Reading a nanobody interface on a phage head closure protein, step by step

Gln55 is the target residue to find first. It lies on a strand at the middle of the site, and the binder meets it in two ways: through its own backbone, and through a side chain that reaches the target's backbone. The target is a phage head closure protein from Betaproteobacteria, part of the machinery that seals the DNA-filled head and connects it to the tail.

Target sequence: MLAAGRLNQRVTLQAKTVTRGAGGEEVPAWADVAPTWAEVEPLRGREFFAAQGAQYACDVKVRMRYRADIAVGKPLILHAGEWRELRIVWRGQPHDVTSVIEVRGGREAIELLCVAGVRDGR

The binder is a nanobody, a single antibody domain that makes contact mainly through three loops, CDR1, CDR2 and CDR3. Residues are numbered straight along each chain as shown.

Starting nanobody: QVQLVESGGGLVQTGGSLRLSCAASGRTSDVKMYGWFRQAPGKEREFVSSILRYSGRTFYANSVKGRFTISRDNAKNTVYLQMNSLKAEDTAVYYCAATRFVGGPINLPSTYDYWGQGTQVTVSS

Structure prediction before any mutation:
Amino acid sequence: MLAAGRLNQRVTLQAKTVTRGAGGEEVPAWADVAPTWAEVEPLRGREFFAAQGAQYACDVKVRMRYRADIAVGKPLILHAGEWRELRIVWRGQPHDVTSVIEVRGGREAIELLCVAGVRDGR
Amino acid sequence: QVQLVESGGGLVQTGGSLRLSCAASGRTSDVKMYGWFRQAPGKEREFVSSILRYSGRTFYANSVKGRFTISRDNAKNTVYLQMNSLKAEDTAVYYCAATRFVGGPINLPSTYDYWGQGTQVTVSS
């Protein structure tokens, strides 16, 4: 059971979008979908092994309440009617999501396996 | 699109060494991770090693830890696999792989979007 007191970190969920560059080319962009409260557990560069021996890169686990707009398995989030690549921002740093796992299977909580990304230098 | 071309395969005796190279071309700035897989005749393609393009963090199958080293040179868009202490069981076609999306297991072929044609490595007694 994910107790509310453990959800003491603020993260921003983002969806990958596209915009047009000066030459008309599509360039990737990220839209904020929602802020949410989460428990954040650093794993100090360790791997995560799921059943069947699947291995994921993981710097941090992020646990939050279940949301129907985040897909379990492949890390996608519903935005503007489409499933798009999901990432999160925590403490101003983007993190790529490598997996989304439903905890206990009762639509109570999800756990995101994340690797830290490079901060946008603007 | 990303194109991958492997080289450096060949015939080597047990205990020997070989260095594989994978030249990446096209939209390589979009790549987030490179990997090496291998496939022996009649077997499934199996994970060997991978490397995150930006951080350089590496991962290895247990069967190759301590013997194989993955590295990359982002300026040359090239990935390397240094294979030492080669064994007969290392005989396989070795494939370079790349993905623009890290949302999957690093050790499964389905995570990777792009694949090279492969290079044969044969280890003889």

Nobody has made or tested any of these binders; the structures are modelled and every effect on binding is a prediction.

In the starting model, CDR3 does most of the work. Its Gly104 and Ile106 form backbone hydrogen bonds with target Thr98 and Gln55, while Pro105 and Asn107 fill the space around target Ala54. Charged residues flank this core: binder Lys32 in CDR1 faces target Glu85 and Asp96, and binder Arg57 in CDR2 faces target Asp59. Each step below changes the current lead, which at first is this starting design.

Step 1 combines p.Arg57Asn in CDR2 with p.Gly104Met in CDR3. Arg57 forms a salt bridge with target Asp59, and Gly104 pairs through its backbone with target Thr98. The double mutant is predicted to bind much more weakly, so the starting design stays the current lead. The model finds no dependable placement for either new residue. Asparagine has no charge to offer Asp59, which may contribute, but the two mutations cannot be separated.

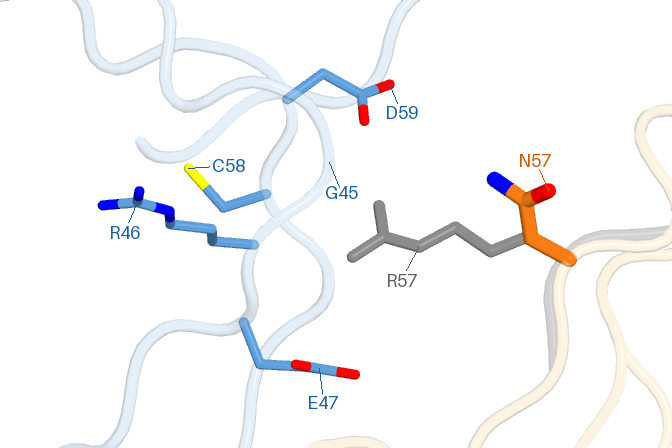
Close-up of p.Arg57Asn laid onto the earlier design's pose, with the old side chain gray, the new one orange, and target Gly45, Arg46, Glu47, Cys58 and Asp59 blue. Dashes in these pictures mark polar contacts in a single prediction; the text goes by what most predictions agree on, which may be fewer bonds.

Step 2 is a single mutation in CDR3, p.Asn107Gln. The Asn107 side chain hydrogen-bonds to the backbone of target Gly53 and Gln55 and lies against Ala54 and Gln55. Computed binding goes down, and the lead is unchanged. No trustworthy contacts emerge for Gln107. It carries the same amide group on a longer chain, so the likely problem is reach rather than polarity.

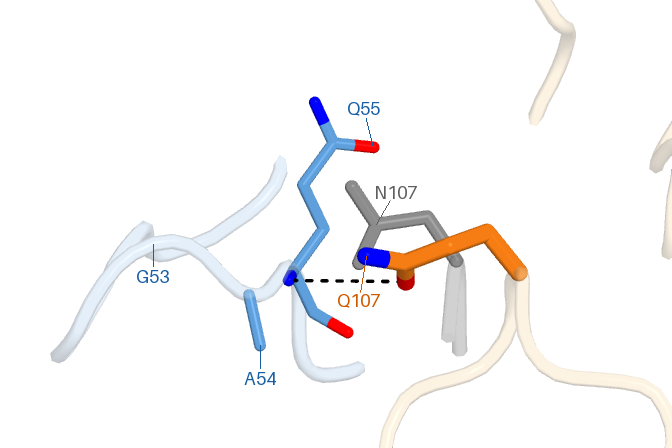
Close-up of p.Asn107Gln beside target Gly53, Ala54 and Gln55.

Step 3 tests p.Pro105Ser, also in CDR3. Pro105 nestles against target Ala54 and Tyr56. The mutation is predicted to be strongly deleterious and is not carried forward. Ser105 has no reliable modelled position. Serine lacks proline's rigid, nonpolar ring, which probably suits this surface better.

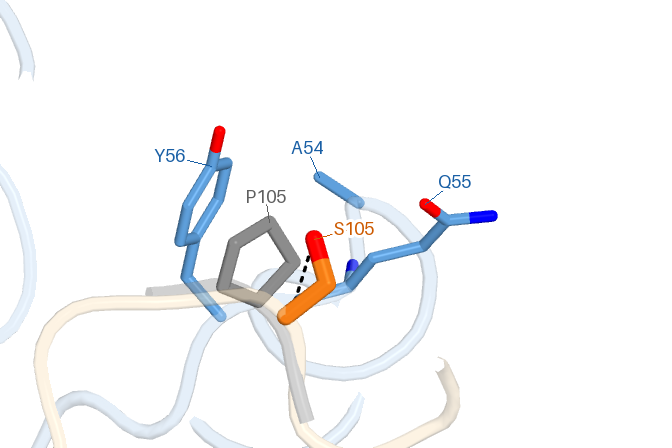
Close-up of p.Pro105Ser beside target Ala54, Gln55 and Tyr56.

Step 4 pairs p.Tyr54Pro in CDR2 with p.Gly104Ser in CDR3. Tyr54 covers target Val118, and Gly104 makes the backbone bond to target Thr98. The modelled interface deteriorates sharply, leaving the starting design in the lead. Neither replacement settles into a clear pose. Even a small side chain at 104 may crowd a close backbone contact, though the loss of Tyr54 could matter just as much.

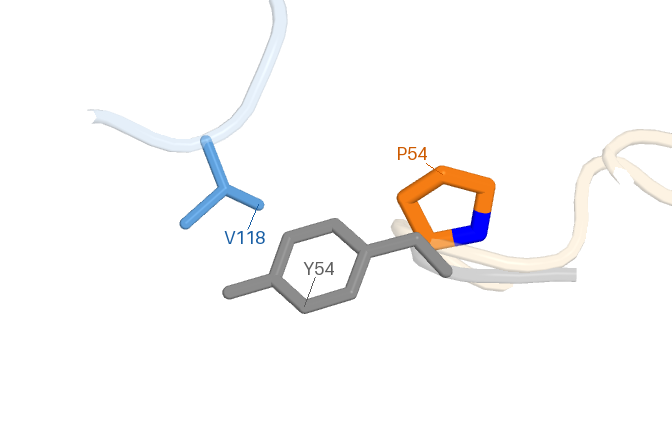
Close-up of p.Tyr54Pro laid onto the earlier design's pose, with target Val118.

Step 5 returns to the proline that touches target Ala54 and Tyr56, this time with p.Pro105Met. This mutation too is predicted to be highly damaging, and the lead does not move. The model gives Met105 no dependable contacts. Methionine is nonpolar and sizeable but flexible, so grease alone does not seem to be enough; proline's rigidity may be what counts.

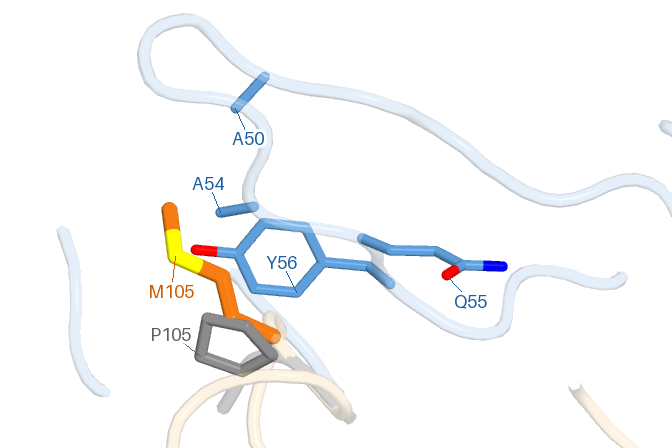
Close-up of p.Pro105Met laid onto the earlier design's pose, with target Ala50, Ala54, Gln55 and Tyr56.

Step 6 introduces p.Gly103Ile in CDR3. Gly103 only grazes target Pro75, Val97 and Thr98. The mutant is predicted to bind more weakly, and the starting design remains the current lead. Ile103 cannot be placed with confidence, and the contacts do not explain the loss.

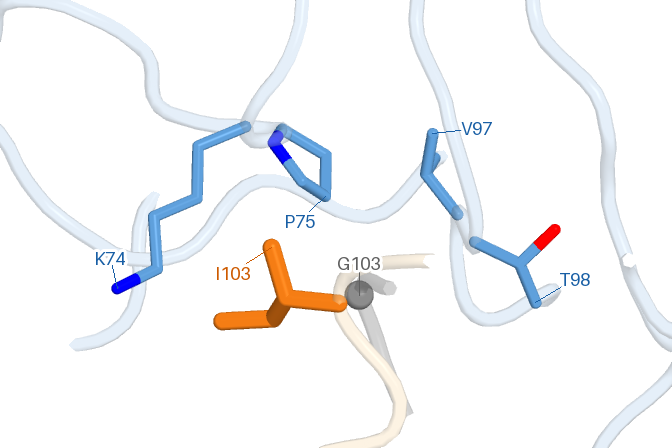
Close-up of p.Gly103Ile laid onto the earlier design's pose, with target Lys74, Pro75, Val97 and Thr98.

Step 7 brings together p.Tyr54Phe, p.Gly104His and p.Pro105Glu. The original residues touch, in turn, target Val118, the backbone of Thr98, and the pair Ala54 and Tyr56. Computed binding goes down by a large margin, so none of the three is kept. Their new positions are all uncertain. Glutamate puts a charge where a nonpolar ring sat, a plausible source of trouble, but the blame cannot be divided.

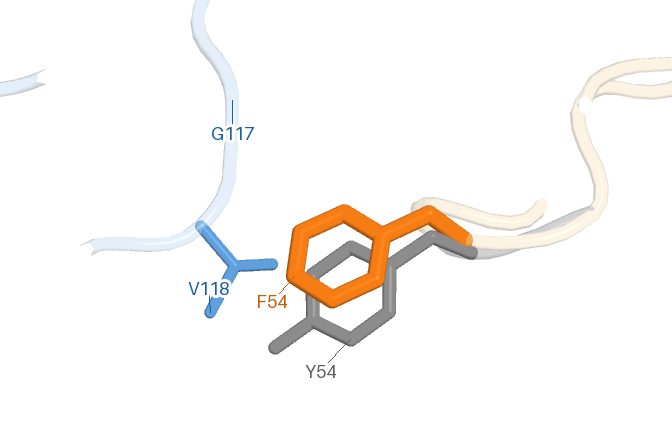
Close-up of p.Tyr54Phe laid onto the earlier design's pose, with target Gly117 and Val118.

Step 8 changes two CDR3 residues, p.Phe101Met and p.Ile106Pro. Phe101 lies against target Pro75 and Glu85; Ile106 bonds backbone to backbone with target Gln55 and also rests on it. The pair is predicted to be severely deleterious, and the lead stands. No firm pose appears for either residue. Proline has no backbone N–H, which may hinder pairing at 106, although Met101 could also contribute.

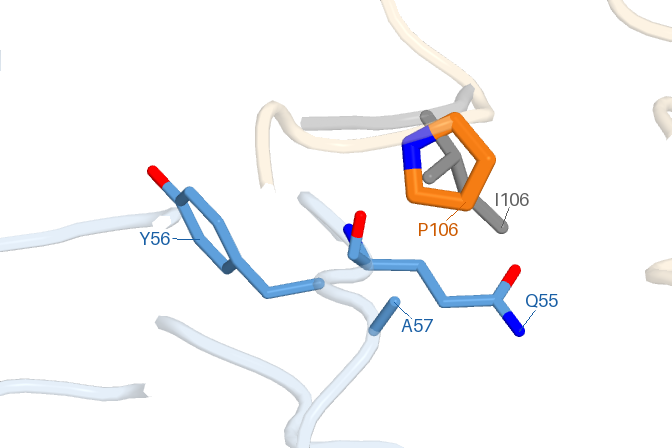
Close-up of p.Ile106Pro laid onto the earlier design's pose, with target Gln55, Tyr56 and Ala57.

Step 9 joins p.Tyr54Leu, p.Arg57Met and p.Gly104Pro. At stake are the contact with target Val118, the salt bridge with Asp59 and the backbone bond with Thr98. The triple mutant is predicted to bind far more weakly, and the starting design is retained. The model cannot seat the new residues convincingly. Methionine, like asparagine before it, cannot answer the charge of Asp59, but again other mutations are present.

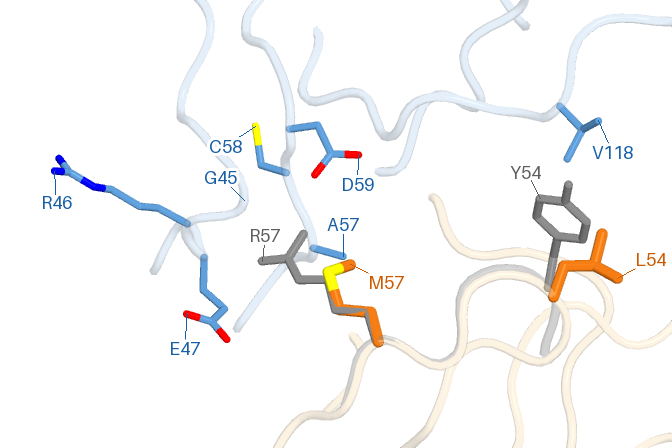
Close-up of p.Arg57Met and p.Tyr54Leu laid onto the earlier design's pose, with target Gly45, Arg46, Glu47, Ala57, Cys58, Asp59 and Val118.

Step 10 alters three neighbors at once: p.Pro105Phe, p.Ile106Leu and p.Asn107Thr. Together the originals hold target Ala54, Gln55 and Tyr56, with Asn107 also bonding to the backbone of Gly53 and Gln55. The modelled interface deteriorates greatly, and the lead is unchanged. All three replacements lack a dependable position. Threonine has no amide group to replace asparagine's, one possible cause among several.

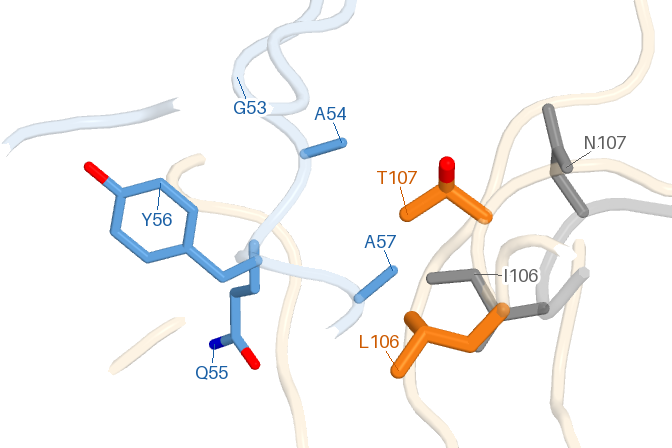
Close-up of p.Asn107Thr and p.Ile106Leu beside target Gly53, Ala54, Gln55, Tyr56 and Ala57.

Step 11 revisits the glycine that grazes target Pro75, Val97 and Thr98, now with p.Gly103Phe. The mutation is predicted to be beneficial, and the Phe103 design becomes the current lead. The new side chain spreads over target Gly73, Lys74, Pro75, Val97, Thr98 and Ser99. A broad aromatic ring probably gains by covering this surface; since isoleucine does worse here, added bulk alone is not the answer.

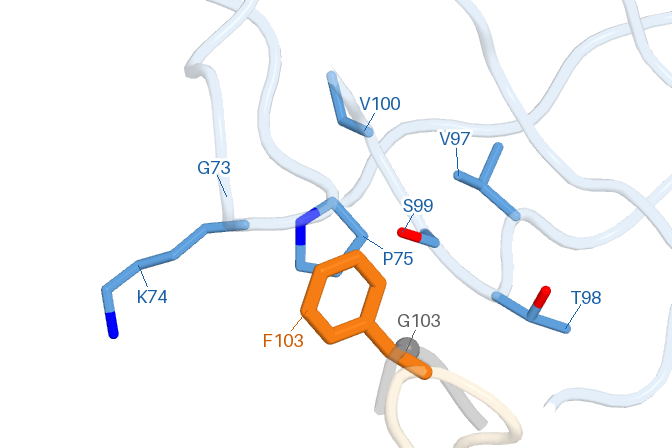
Close-up of p.Gly103Phe beside target Gly73, Lys74, Pro75, Val97, Thr98, Ser99 and Val100.

Step 12 adds p.Phe101Leu and p.Val102Ile to that lead. Phe101 now rests on target Glu85, and Val102 on Asp96 and Thr98. Computed binding goes up strongly, and both mutations are carried forward. Leu101 touches Pro75 as well as Glu85, while Ile102 keeps only Thr98; elsewhere, binder Arg57 loses a hydrogen bond to the backbone of target Gly45. Such modest changes do not account for so large a gain, nor show which mutation drives it.

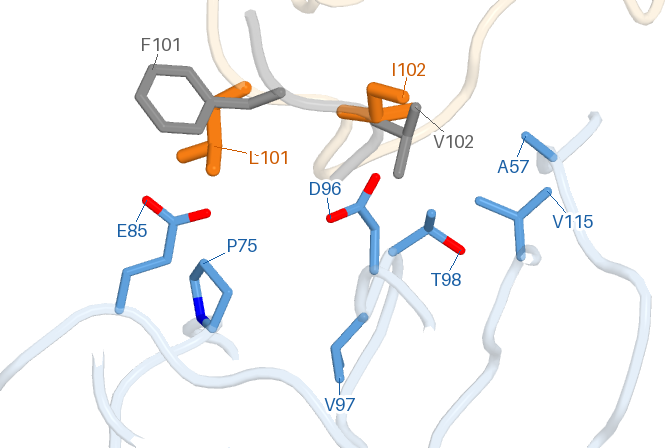
Close-up of p.Val102Ile and p.Phe101Leu beside target Ala57, Pro75, Glu85, Asp96, Val97, Thr98 and Val115.

Step 13 combines p.Met33Leu in CDR1 with p.Thr99Val and p.Phe103Gly in CDR3. Met33 and Thr99 make no steady contact with the target, whereas Phe103 covers Gly73, Lys74, Pro75, Thr98 and Ser99. The combination is predicted to be advantageous and becomes the current lead. Leu33 and Val99 still do not touch the target steadily. Gly103 gives up the broad coverage but gains a backbone hydrogen bond with Thr98. Binder Leu101 now also reaches target Lys74 and Leu76, and binder Leu52 meets Ala57, while Tyr54 leaves Val118. These new contacts may offset the lost ring, but the share of each mutation is unknown.

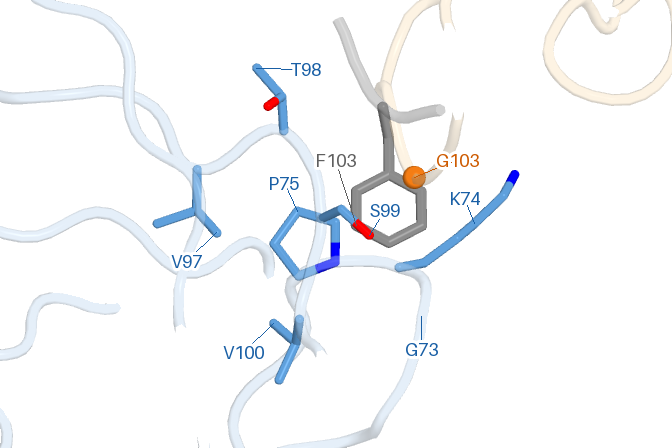
Close-up of p.Phe103Gly beside target Gly73, Lys74, Pro75, Val97, Thr98, Ser99 and Val100.

Step 14 tries p.Lys32Phe, p.Arg57Tyr and p.Gly103Pro. Lys32 forms salt bridges with target Glu85 and Asp96; Arg57 has one with Asp59 and a hydrogen bond to the backbone of Cys58; Gly103 bonds through its backbone to Thr98. The trio is predicted to be profoundly damaging, so the step 13 design stays in front. None of the new residues has a credible pose. Two positive charges facing acidic residues disappear together, a likely but unproven cause.

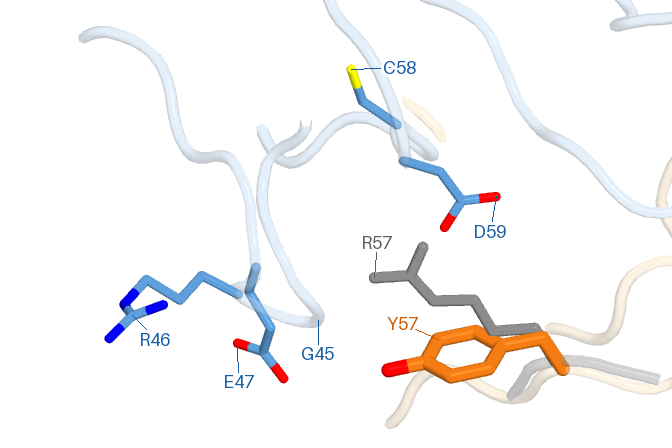
Close-up of p.Arg57Tyr laid onto the earlier design's pose, with target Gly45, Arg46, Glu47, Cys58 and Asp59.

Step 15 places p.Gly104Gln, p.Pro105Ser and p.Ile106Tyr side by side in CDR3. The originals supply the backbone bonds to target Thr98 and Gln55 and the contacts with Ala54, Gln55 and Tyr56. The mutant is predicted to bind much more weakly, and the lead holds. The model leaves all three replacements unresolved. Pro105Ser was strongly deleterious alone in the starting design, so it may well contribute here.

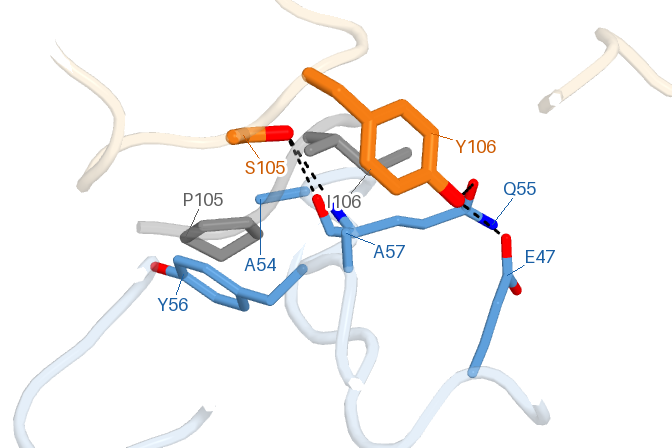
Close-up of p.Ile106Tyr and p.Pro105Ser beside target Glu47, Ala54, Gln55, Tyr56 and Ala57.

Step 16 pairs p.Leu101Ala with p.Asp113Leu, both in CDR3. Leu101 covers target Lys74, Pro75, Leu76 and Glu85, and Asp113 forms a salt bridge with Lys74. Computed binding goes down, and neither mutation is kept. Ala101 makes only slight contact with Glu85, and Leu113 has no steady partner. The backbone bond from Gly103 to Thr98 also goes, while Tyr54 gains Gly117 and Val118 and Arg57 regains the backbone of Gly45. Those gains apparently do not repay the lost nonpolar cover and charge pairing.

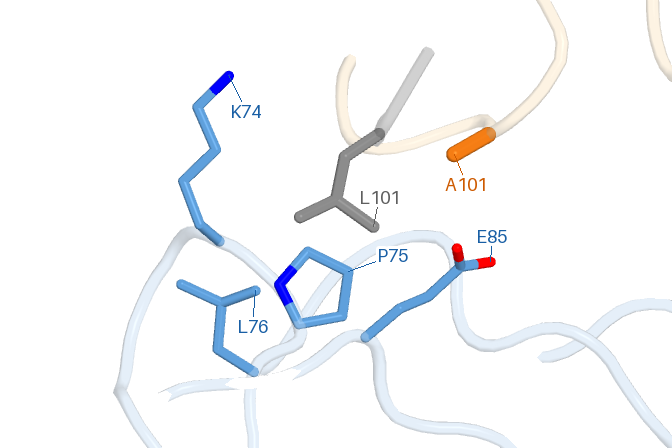
Close-up of p.Leu101Ala beside target Lys74, Pro75, Leu76 and Glu85.

The best design overall is therefore the one from step 13. It differs from the start by Leu33, Val99, Leu101 and Ile102, with glycine again at 103, and is predicted to bind far more tightly.

Final nanobody: QVQLVESGGGLVQTGGSLRLSCAASGRTSDVKLYGWFRQAPGKEREFVSSILRYSGRTFYANSVKGRFTISRDNAKNTVYLQMNSLKAEDTAVYYCAAVRLIGGPINLPSTYDYWGQGTQVTVSS

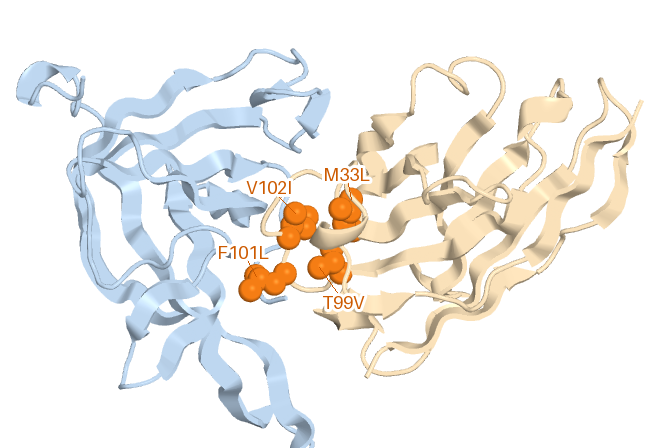
The whole final complex, with the target pale blue, the binder pale orange, and the side chains that differ from the start shown as orange spheres.

What does this target want from a binder? The predictions favor a CDR3 that lies close along target Thr98 and Gln55. The firmest lessons come from single mutations: keep proline at 105, since serine and methionine each cost a great deal there, and keep asparagine at 107, where even the similar glutamine is worse.

Glycine at 104 and isoleucine at 106 look valuable for their backbone bonds. Every replacement tried at either position fails, but always alongside other mutations, so their individual importance remains uncertain. Position 103 is more permissive: phenylalanine improves the starting design, glycine serves the final one, and isoleucine is unfavorable in the start.

At 101, a medium-sized nonpolar side chain such as leucine suits target Lys74, Pro75, Leu76 and Glu85, and isoleucine at 102 accompanies it well. Alanine at 101 appears too small, though it was tried only together with the loss of Asp113.

Around this core, the predictions favor matching charges: positive Lys32 toward target Glu85 and Asp96, positive Arg57 toward Asp59, and negative Asp113 toward Lys74. Uncharged replacements at these positions all accompany weaker predicted binding, but never in isolation. Tyr54, which rests on target Arg119 and Arg122 in the final model, is also best kept for now, with the same doubt. The changes to avoid first are a flexible or polar residue at 105 and a longer amide side chain at 107.